Side-Chain Changes in an Antibody Fv Directed at Ferrous Iron Transport Protein A

The target was ferrous iron transport protein A from Actinomycetes: MAAMTDTSHSDPAAPADRQATEHILGRSLNQTWPAGALPPGTRVTVVPDMNGNGGWQVEFPGTIDAMGAPEPNEHAQALTDELKYWVAFDEPQYDTAGEGPYRKAQIWGRYLKPAGES

The starting binder was an antibody Fv: VH: QVQLQESGPGLVKPSETLSLTCTVSGGSVRNKHWSWIRQPPGKGLEWIGYINFLGETHYNPSLKSRVTISVDTAKNQFSLNLNSVTAADTAVYYCARGLLLYEDDEIYLLQGDVWGQGTPVTVSS VL: DIVMTQSPLSLPVTPGEPASMSCRSSQSLVFSENRTELDWYLQKPGQSPQLLIYLASRRASGVSDRFSGSGSGTNFTLKISRVEAEDVGVYYCMQSLQTPHTFGPGTKVDIK

This is the structural model for those sequences.
């Protein structure tokens, strides 16, 4: 589990997680942060898709992860200029098929709400 | 529990395209690593390629100009197309799942945790 | 390409006794500390392969504790502590450190 509440922008697990994730993906992860994107260390809530089409059934907290910069979402259903963010989850999560656990994932920007609201 | 089933024609003529589909039941095709592997008669296993959990493809260089792997989320399936087949492409074709797991503070890929039953394909005139 | 070799190619076994087989890679399969990208699969007669061991030494879910994997670097061993009739088949090692992923030629385990 990554250091999910660390606000230093230096997650001790992030270099190892990046290395493992690049291996699994078969490519390097871009480290150039787009202007206007949520910066690494930003606290967010991952929200489920209202139509049940996302992989998660409930909201859960996480942090924008530094292992890779957000990438353009090129899916046919993406919102205009939508980014996909790497998010480190506060707790491991299981998908709607009961598979997992997952402690990080790439999350579409529409499903992220910056935390800090009461 | 997740099950995989390959389907497609058992006989393909030389120079044509082999098209196979792997149907996923008891789970979702989304956010998984999906591989195709083949086994020529009486021989060992050969990795064809995979599509990773972000939808990006990686192919065996010996095949990459001829191979396409894709995912159809609406049908809960993923597919293999192999162009310009020859007799050397005669084999049993398997689809297999890879699962991205968090364990012992590591991220890793559990490859081949579920396989299809395999579908024999013969390339012959 | 990483070349995988296995020995022996044929392994006659006696039920109730231990069995052991080897896998070698043409280069180190160590990805990082405590992660070695070597898997073992069993293909029983007439069946598709099934995962036995991942990351060189970890048993897949549902796999009997009679199976154990060991090794790091370029030399790997799969052991069966007590062979049973259902262990018959071909055992493949596979590396996933680099694409193309490559399998060994297999060790065929048969009852004597």

The site comprised a helical stretch including Ala20, His23, Ile24 and Leu25, the adjoining Gly26 and Arg27, the strand residues Trp86 and Gln106, and loops bearing Asp95, Glu99, Tyr102 and Arg103. Target residues carry no prefix here, while H: and L: mark the binder's heavy and light chains, each numbered sequentially. All structures and binding outcomes were predicted by computation, not measured. Each variant was built on the baseline, the best design up to that point.

The first variant, H:Glu56→Asn/L:Arg35→Tyr, underperformed the starting design in silico. In CDR-H2, H:Glu56 had formed a salt bridge with Arg27, despite lying near the like-charged Glu71, and asparagine offered Arg27 a neutral hydrogen bond instead. L:Tyr35 added packing against Ala20 and His23, which may not have repaid the lost charge pairing.

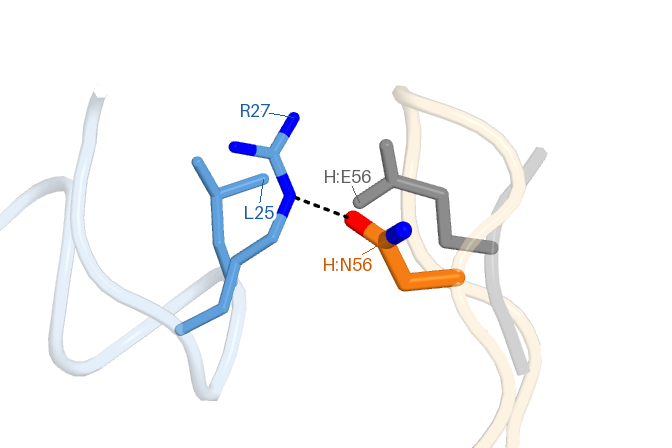
H:Glu56→Asn near Leu25 and Arg27, with the old side chain gray, the new one orange and target residues blue. Here and below, any dashes link polar atoms that lie close in one sampled model; a bond that most other predictions lack is treated as absent in the text.

H:Lys32→Leu/H:Tyr50→Phe/H:Asn52→Leu was far inferior by the score, and no reliable complex was predicted. H:Lys32 had paired with Asp95 and Glu99, H:Asn52 had hydrogen-bonded to the Leu25 backbone, and H:Tyr50 had only brushed the target. Leucine can supply neither polar interaction, a likely cause, although the changes were not separated.

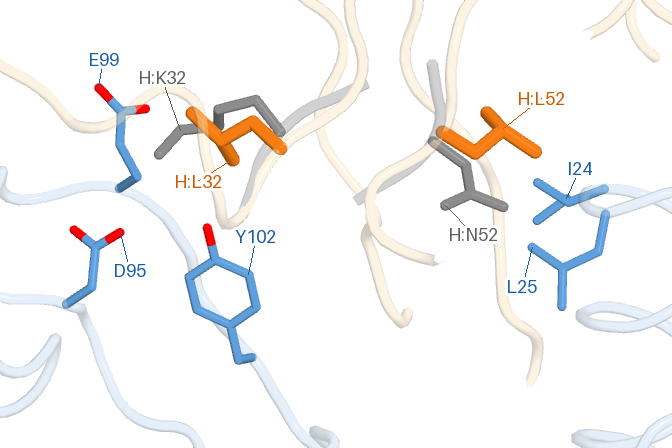
H:Lys32→Leu and H:Asn52→Leu with Ile24, Leu25, Asp95, Glu99 and Tyr102.

L:Phe31→Val/L:Leu97→Met performed on a par with the baseline in silico and was not kept. The smaller valine in CDR-L1 retained His23 but gave up Gln19 and Ala20, while methionine grazed His23 much as leucine had. Broad coverage of this helix face appeared dispensable.

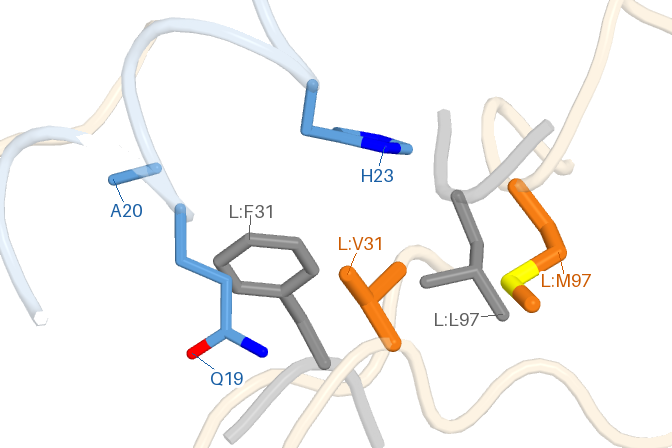
L:Phe31→Val and L:Leu97→Met beside Gln19, Ala20 and His23.

The pair H:Leu54→Ile/H:Leu100→Phe was computed to be about neutral, leaving the baseline in place. Isoleucine still packed against Leu25 but no longer reached Trp86 or Gln106, and phenylalanine in CDR-H3 met Ile24 more lightly than leucine had. Both positions stayed hydrophobic, which may explain the tolerance.

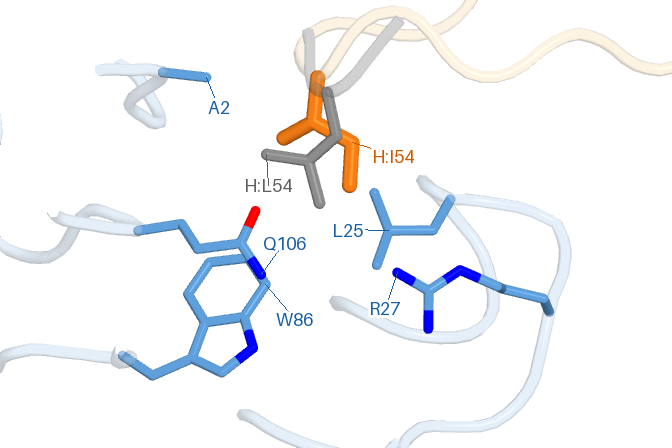
H:Leu54→Ile among Ala2, Leu25, Arg27, Trp86 and Gln106.

H:Leu99→Val/L:Phe31→Tyr/L:Ser96→Ala was roughly equivalent by the score and was set aside. Valine lost the packing on Glu99, alanine lost a backbone hydrogen bond to His23, and tyrosine gained one to the Gln19 backbone. The binder shifted, breaking the salt bridges from H:Lys32 to Asp95 and H:Arg97 to Glu99, while H:Ser28 reached Glu99 and H:Ile107 reached Ile24. Gains and losses apparently balanced.

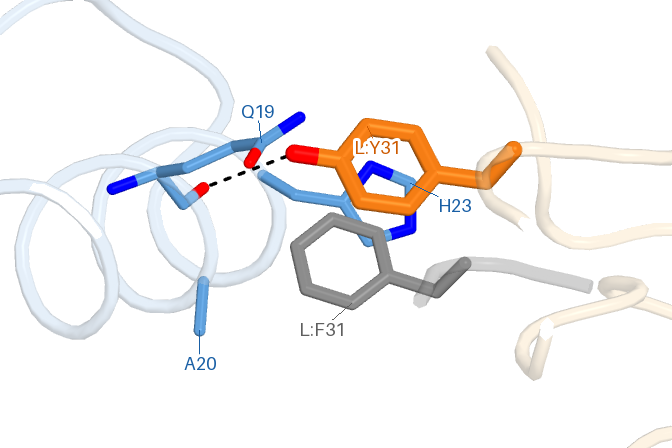
L:Phe31→Tyr beside Gln19, Ala20 and His23.

H:Leu101→Glu/H:Tyr102→Phe outperformed the baseline in silico and replaced it. These CDR-H3 residues had lain against Pro92, Gly100, Pro101 and Arg103, with a backbone hydrogen bond to Pro101. In the shifted complex they faced the target's N-terminal segment, glutamate grazing Thr5 and phenylalanine packing on Asp6 and Thr7. The salt bridges from H:Lys32 to Asp95 and H:Arg97 to Glu99 were lost, so the contacts did not readily explain the gain.

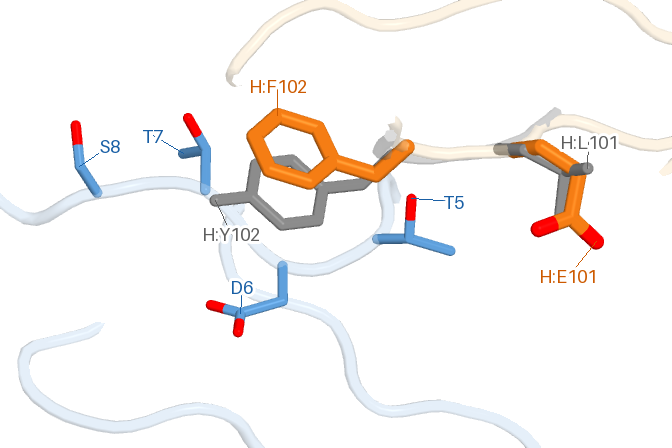
H:Leu101→Glu and H:Tyr102→Phe near Thr5, Asp6, Thr7 and Ser8, with the old binder overlaid on the new pose.

In CDR-H1, H:Asn31→Tyr/H:His33→Lys was computed to be unfavorable. H:Asn31 had packed on Ala2 and hydrogen-bonded to the Ala3 backbone, whereas tyrosine lay against the target's Tyr102. Lysine, like histidine, scarcely reached Ile24. The lost hydrogen bond, or a charge placed beside a nonpolar residue, could have been responsible.

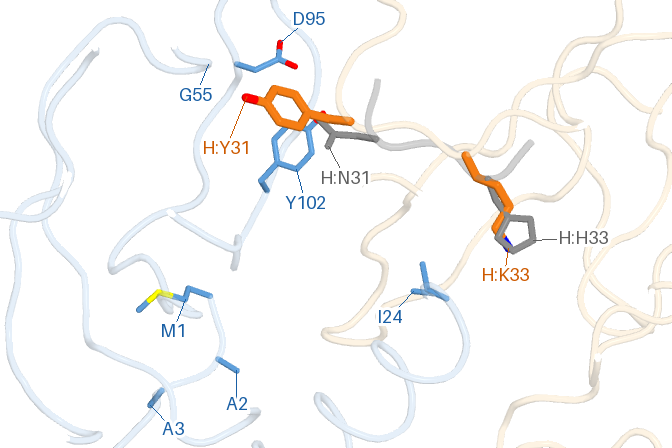
H:Asn31→Tyr and H:His33→Lys with Ala2, Ala3, Ile24, Asp95 and Tyr102.

H:His33→Trp/H:Leu54→Ser underperformed by a wide margin in silico, yielding no dependable binding orientation. H:Leu54 had covered Ala2, Leu25, Trp86 and Gln106. Serine, unlike the tolerated isoleucine, offers little nonpolar surface to such a patch, though bulky tryptophan may also have crowded the space near Ile24.

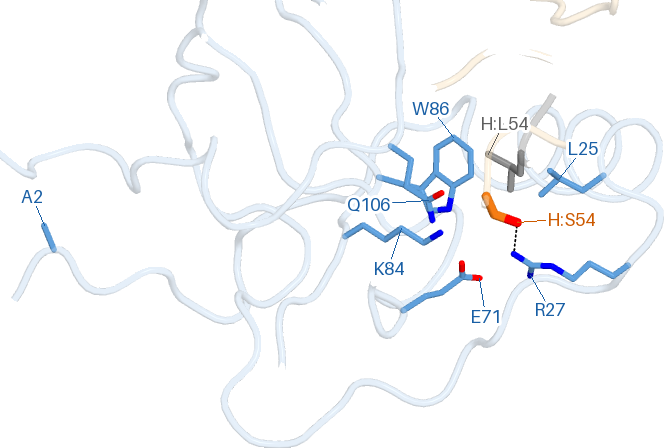
H:Leu54→Ser near Ala2, Leu25, Arg27, Trp86 and Gln106.

By the score, H:Ile107→Thr/L:Phe31→Tyr/L:Glu37→Asp was much inferior. Threonine turned isoleucine's glancing contacts into a hydrogen bond with Asp17 and packing on Ala20. Tyrosine lost Gln19, and the shorter aspartate gave up glutamate's hydrogen bond and packing with His23. The binder moved, and although H:Phe102 found new partners, CDR-H2 lost its hydrogen bond to Leu25 and some packing on Ile24 and Trp86. That disruption plausibly outweighed the gains.

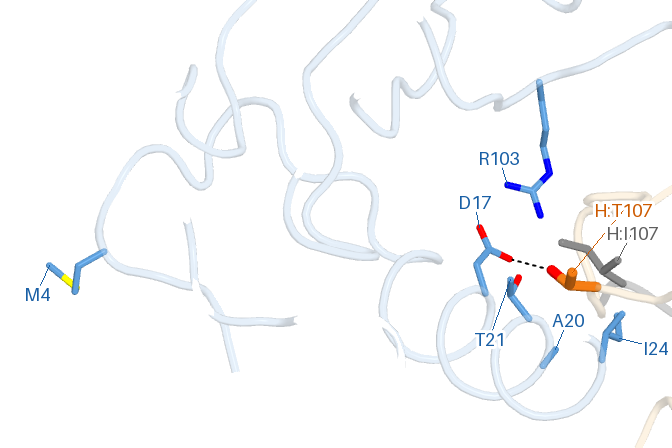
H:Ile107→Thr with Met4, Asp17, Ala20, Thr21, Ile24 and Arg103.

H:Ser28→Thr/L:Glu37→Phe was superior by the score and became the baseline. Threonine preserved serine's backbone hydrogen bond to Glu99 and, with its extra methyl group, also packed against that residue. Phenylalanine could not hydrogen-bond to His23 but still packed on it, suggesting that reach mattered more than charge here. Elsewhere, H:Arg30 paired with Asp95, H:Asn31 hydrogen-bonded to Tyr102, and H:Leu100 met Met4. Neither change could be credited alone.

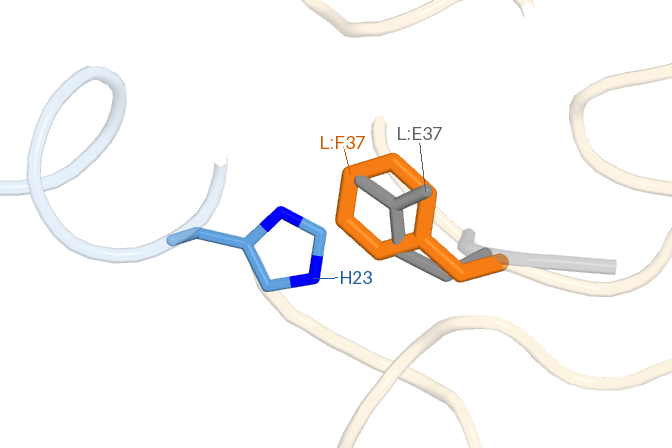
L:Glu37→Phe beside His23.

H:His58→Phe/H:Leu109→Asp was computed to be strongly unfavorable. Phenylalanine packed on Leu25 and Gly26 but could not reproduce histidine's hydrogen bond to the Leu25 backbone. Aspartate put a charge where leucine had skirted the nonpolar Ile24, and lay against His23. Either may have prompted the accompanying shift, which brought H:Thr28 to Ala97 but undid the newly gained contacts with Asp95, Tyr102 and Met4.

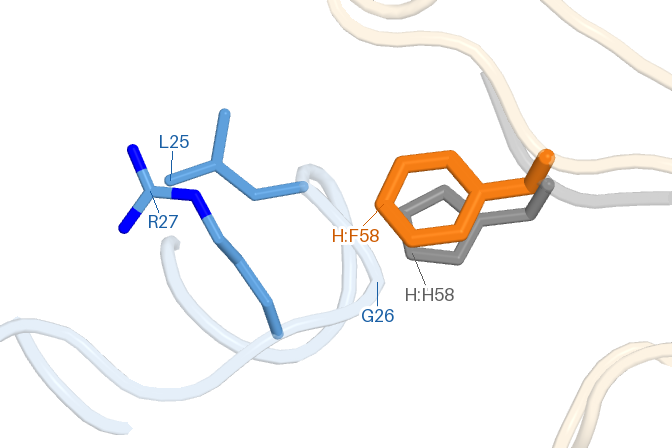
H:His58→Phe near Leu25, Gly26 and Arg27.

The variant H:Gln111→Glu/L:Leu97→Phe greatly underperformed in silico. Neither residue at H:111 touched the target consistently, so any effect of the added charge was presumably indirect. L:Leu97 had by now formed a backbone hydrogen bond to His23, which vanished with phenylalanine, perhaps because the ring displaced CDR-L3. H:Arg30 also lost Asp95, and L:Phe31 lost Ala20.

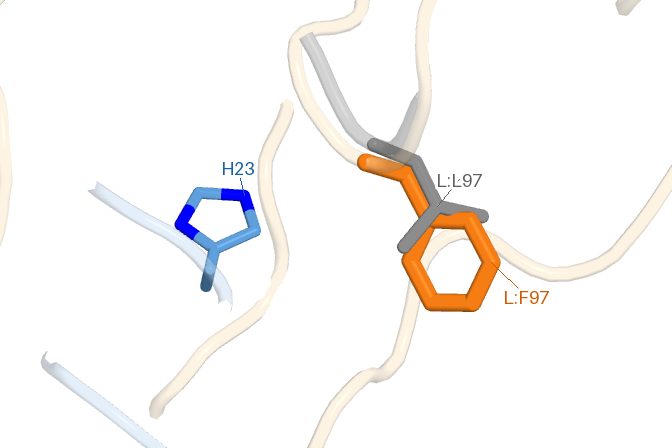
L:Leu97→Phe beside His23.

H:Phe53→Gln/H:Leu100→Phe/H:Phe102→Ile proved far inferior by the score. H:Phe53 had spanned Ala3, Met4, Ile24, Leu25 and Trp86, of which polar glutamine retained only Met4. H:Phe100 kept Ile24 but lost Met4 and Thr5, H:Ile102 lost Ser8, and the CDR-H1 bonds to Asp95 and Tyr102 broke. Since phenylalanine at H:100 had been tolerated earlier, uncovering the hydrophobic patch was a likelier cause, though unproven.

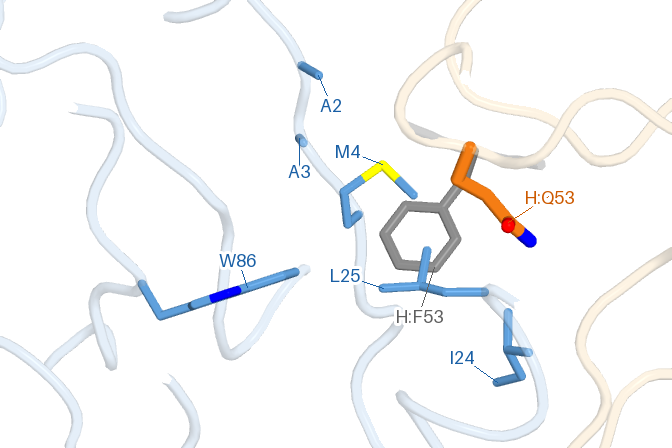
H:Phe53→Gln among Ala2, Ala3, Met4, Ile24, Leu25 and Trp86.

H:His33→Asn/H:Phe102→Tyr/H:Tyr108→Phe was computed to be favorable and was adopted. Asparagine kept the hydrogen bond that histidine now made to the Ile24 backbone, though not its packing. The restored tyrosine left Ser8 for Arg103, while H:108 remained at the fringe of Ile24. H:Asp105 gained a salt bridge with Arg103, H:Thr28 a further hydrogen bond to Glu99, and H:Leu109 packing on Ile24, which together probably outweighed H:Leu100 losing Met4.

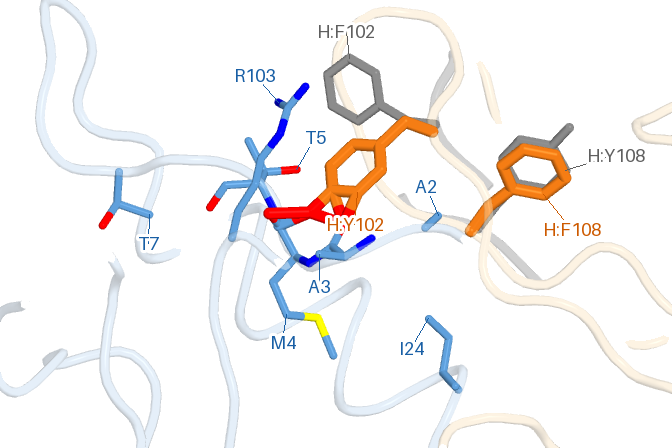
H:Phe102→Tyr and H:Tyr108→Phe with Met4, Thr5, Thr7, Ile24 and Arg103.

This variant was the best overall, far superior to the start by the score, and its interface was predicted with confidence. It carried H:Ser28→Thr/H:His33→Asn/H:Leu101→Glu/H:Tyr108→Phe/L:Glu37→Phe, with H:102 back to tyrosine.

Its sequence was: VH: QVQLQESGPGLVKPSETLSLTCTVSGGTVRNKNWSWIRQPPGKGLEWIGYINFLGETHYNPSLKSRVTISVDTAKNQFSLNLNSVTAADTAVYYCARGLLEYEDDEIFLLQGDVWGQGTPVTVSS VL: DIVMTQSPLSLPVTPGEPASMSCRSSQSLVFSENRTFLDWYLQKPGQSPQLLIYLASRRASGVSDRFSGSGSGTNFTLKISRVEAEDVGVYYCMQSLQTPHTFGPGTKVDIK

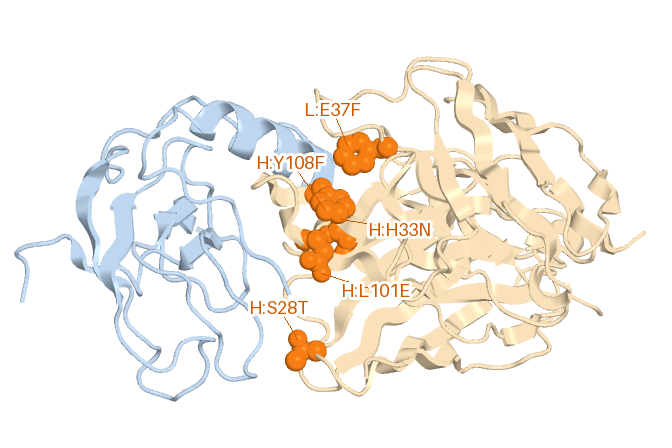
The final complex, with the target pale blue, the binder pale orange and side chains differing from the start as orange spheres.

The predictions favored a hydrophobic center, with an aromatic ring at H:53 and an aliphatic side chain at H:54 covering Ile24, Leu25 and Trp86, supported on Ile24 by nonpolar residues at H:100, H:107 and H:109. Around it they favored hydrogen-bond donors for the backbone of Ile24 and Leu25, namely H:Asn33, H:Asn52 and H:His58. His23 accepted packing from L:Phe31 and L:Phe37 and backbone hydrogen bonds from L:96 and L:97.

At the rim, the favored design matched charges: H:Arg30 and H:Lys32 faced Asp95 and Glu99, while H:Glu56 and H:Asp105 faced Arg27 and Arg103. H:Thr28 and H:Asn31 added hydrogen bonds to Glu99 and Tyr102. Because changes were always combined, these assignments remained inferences, but the predictions argued against polar replacements in the hydrophobic center, removing the backbone-binding donors, neutralizing the charged pairs, and placing bulky rings at H:33 or L:97.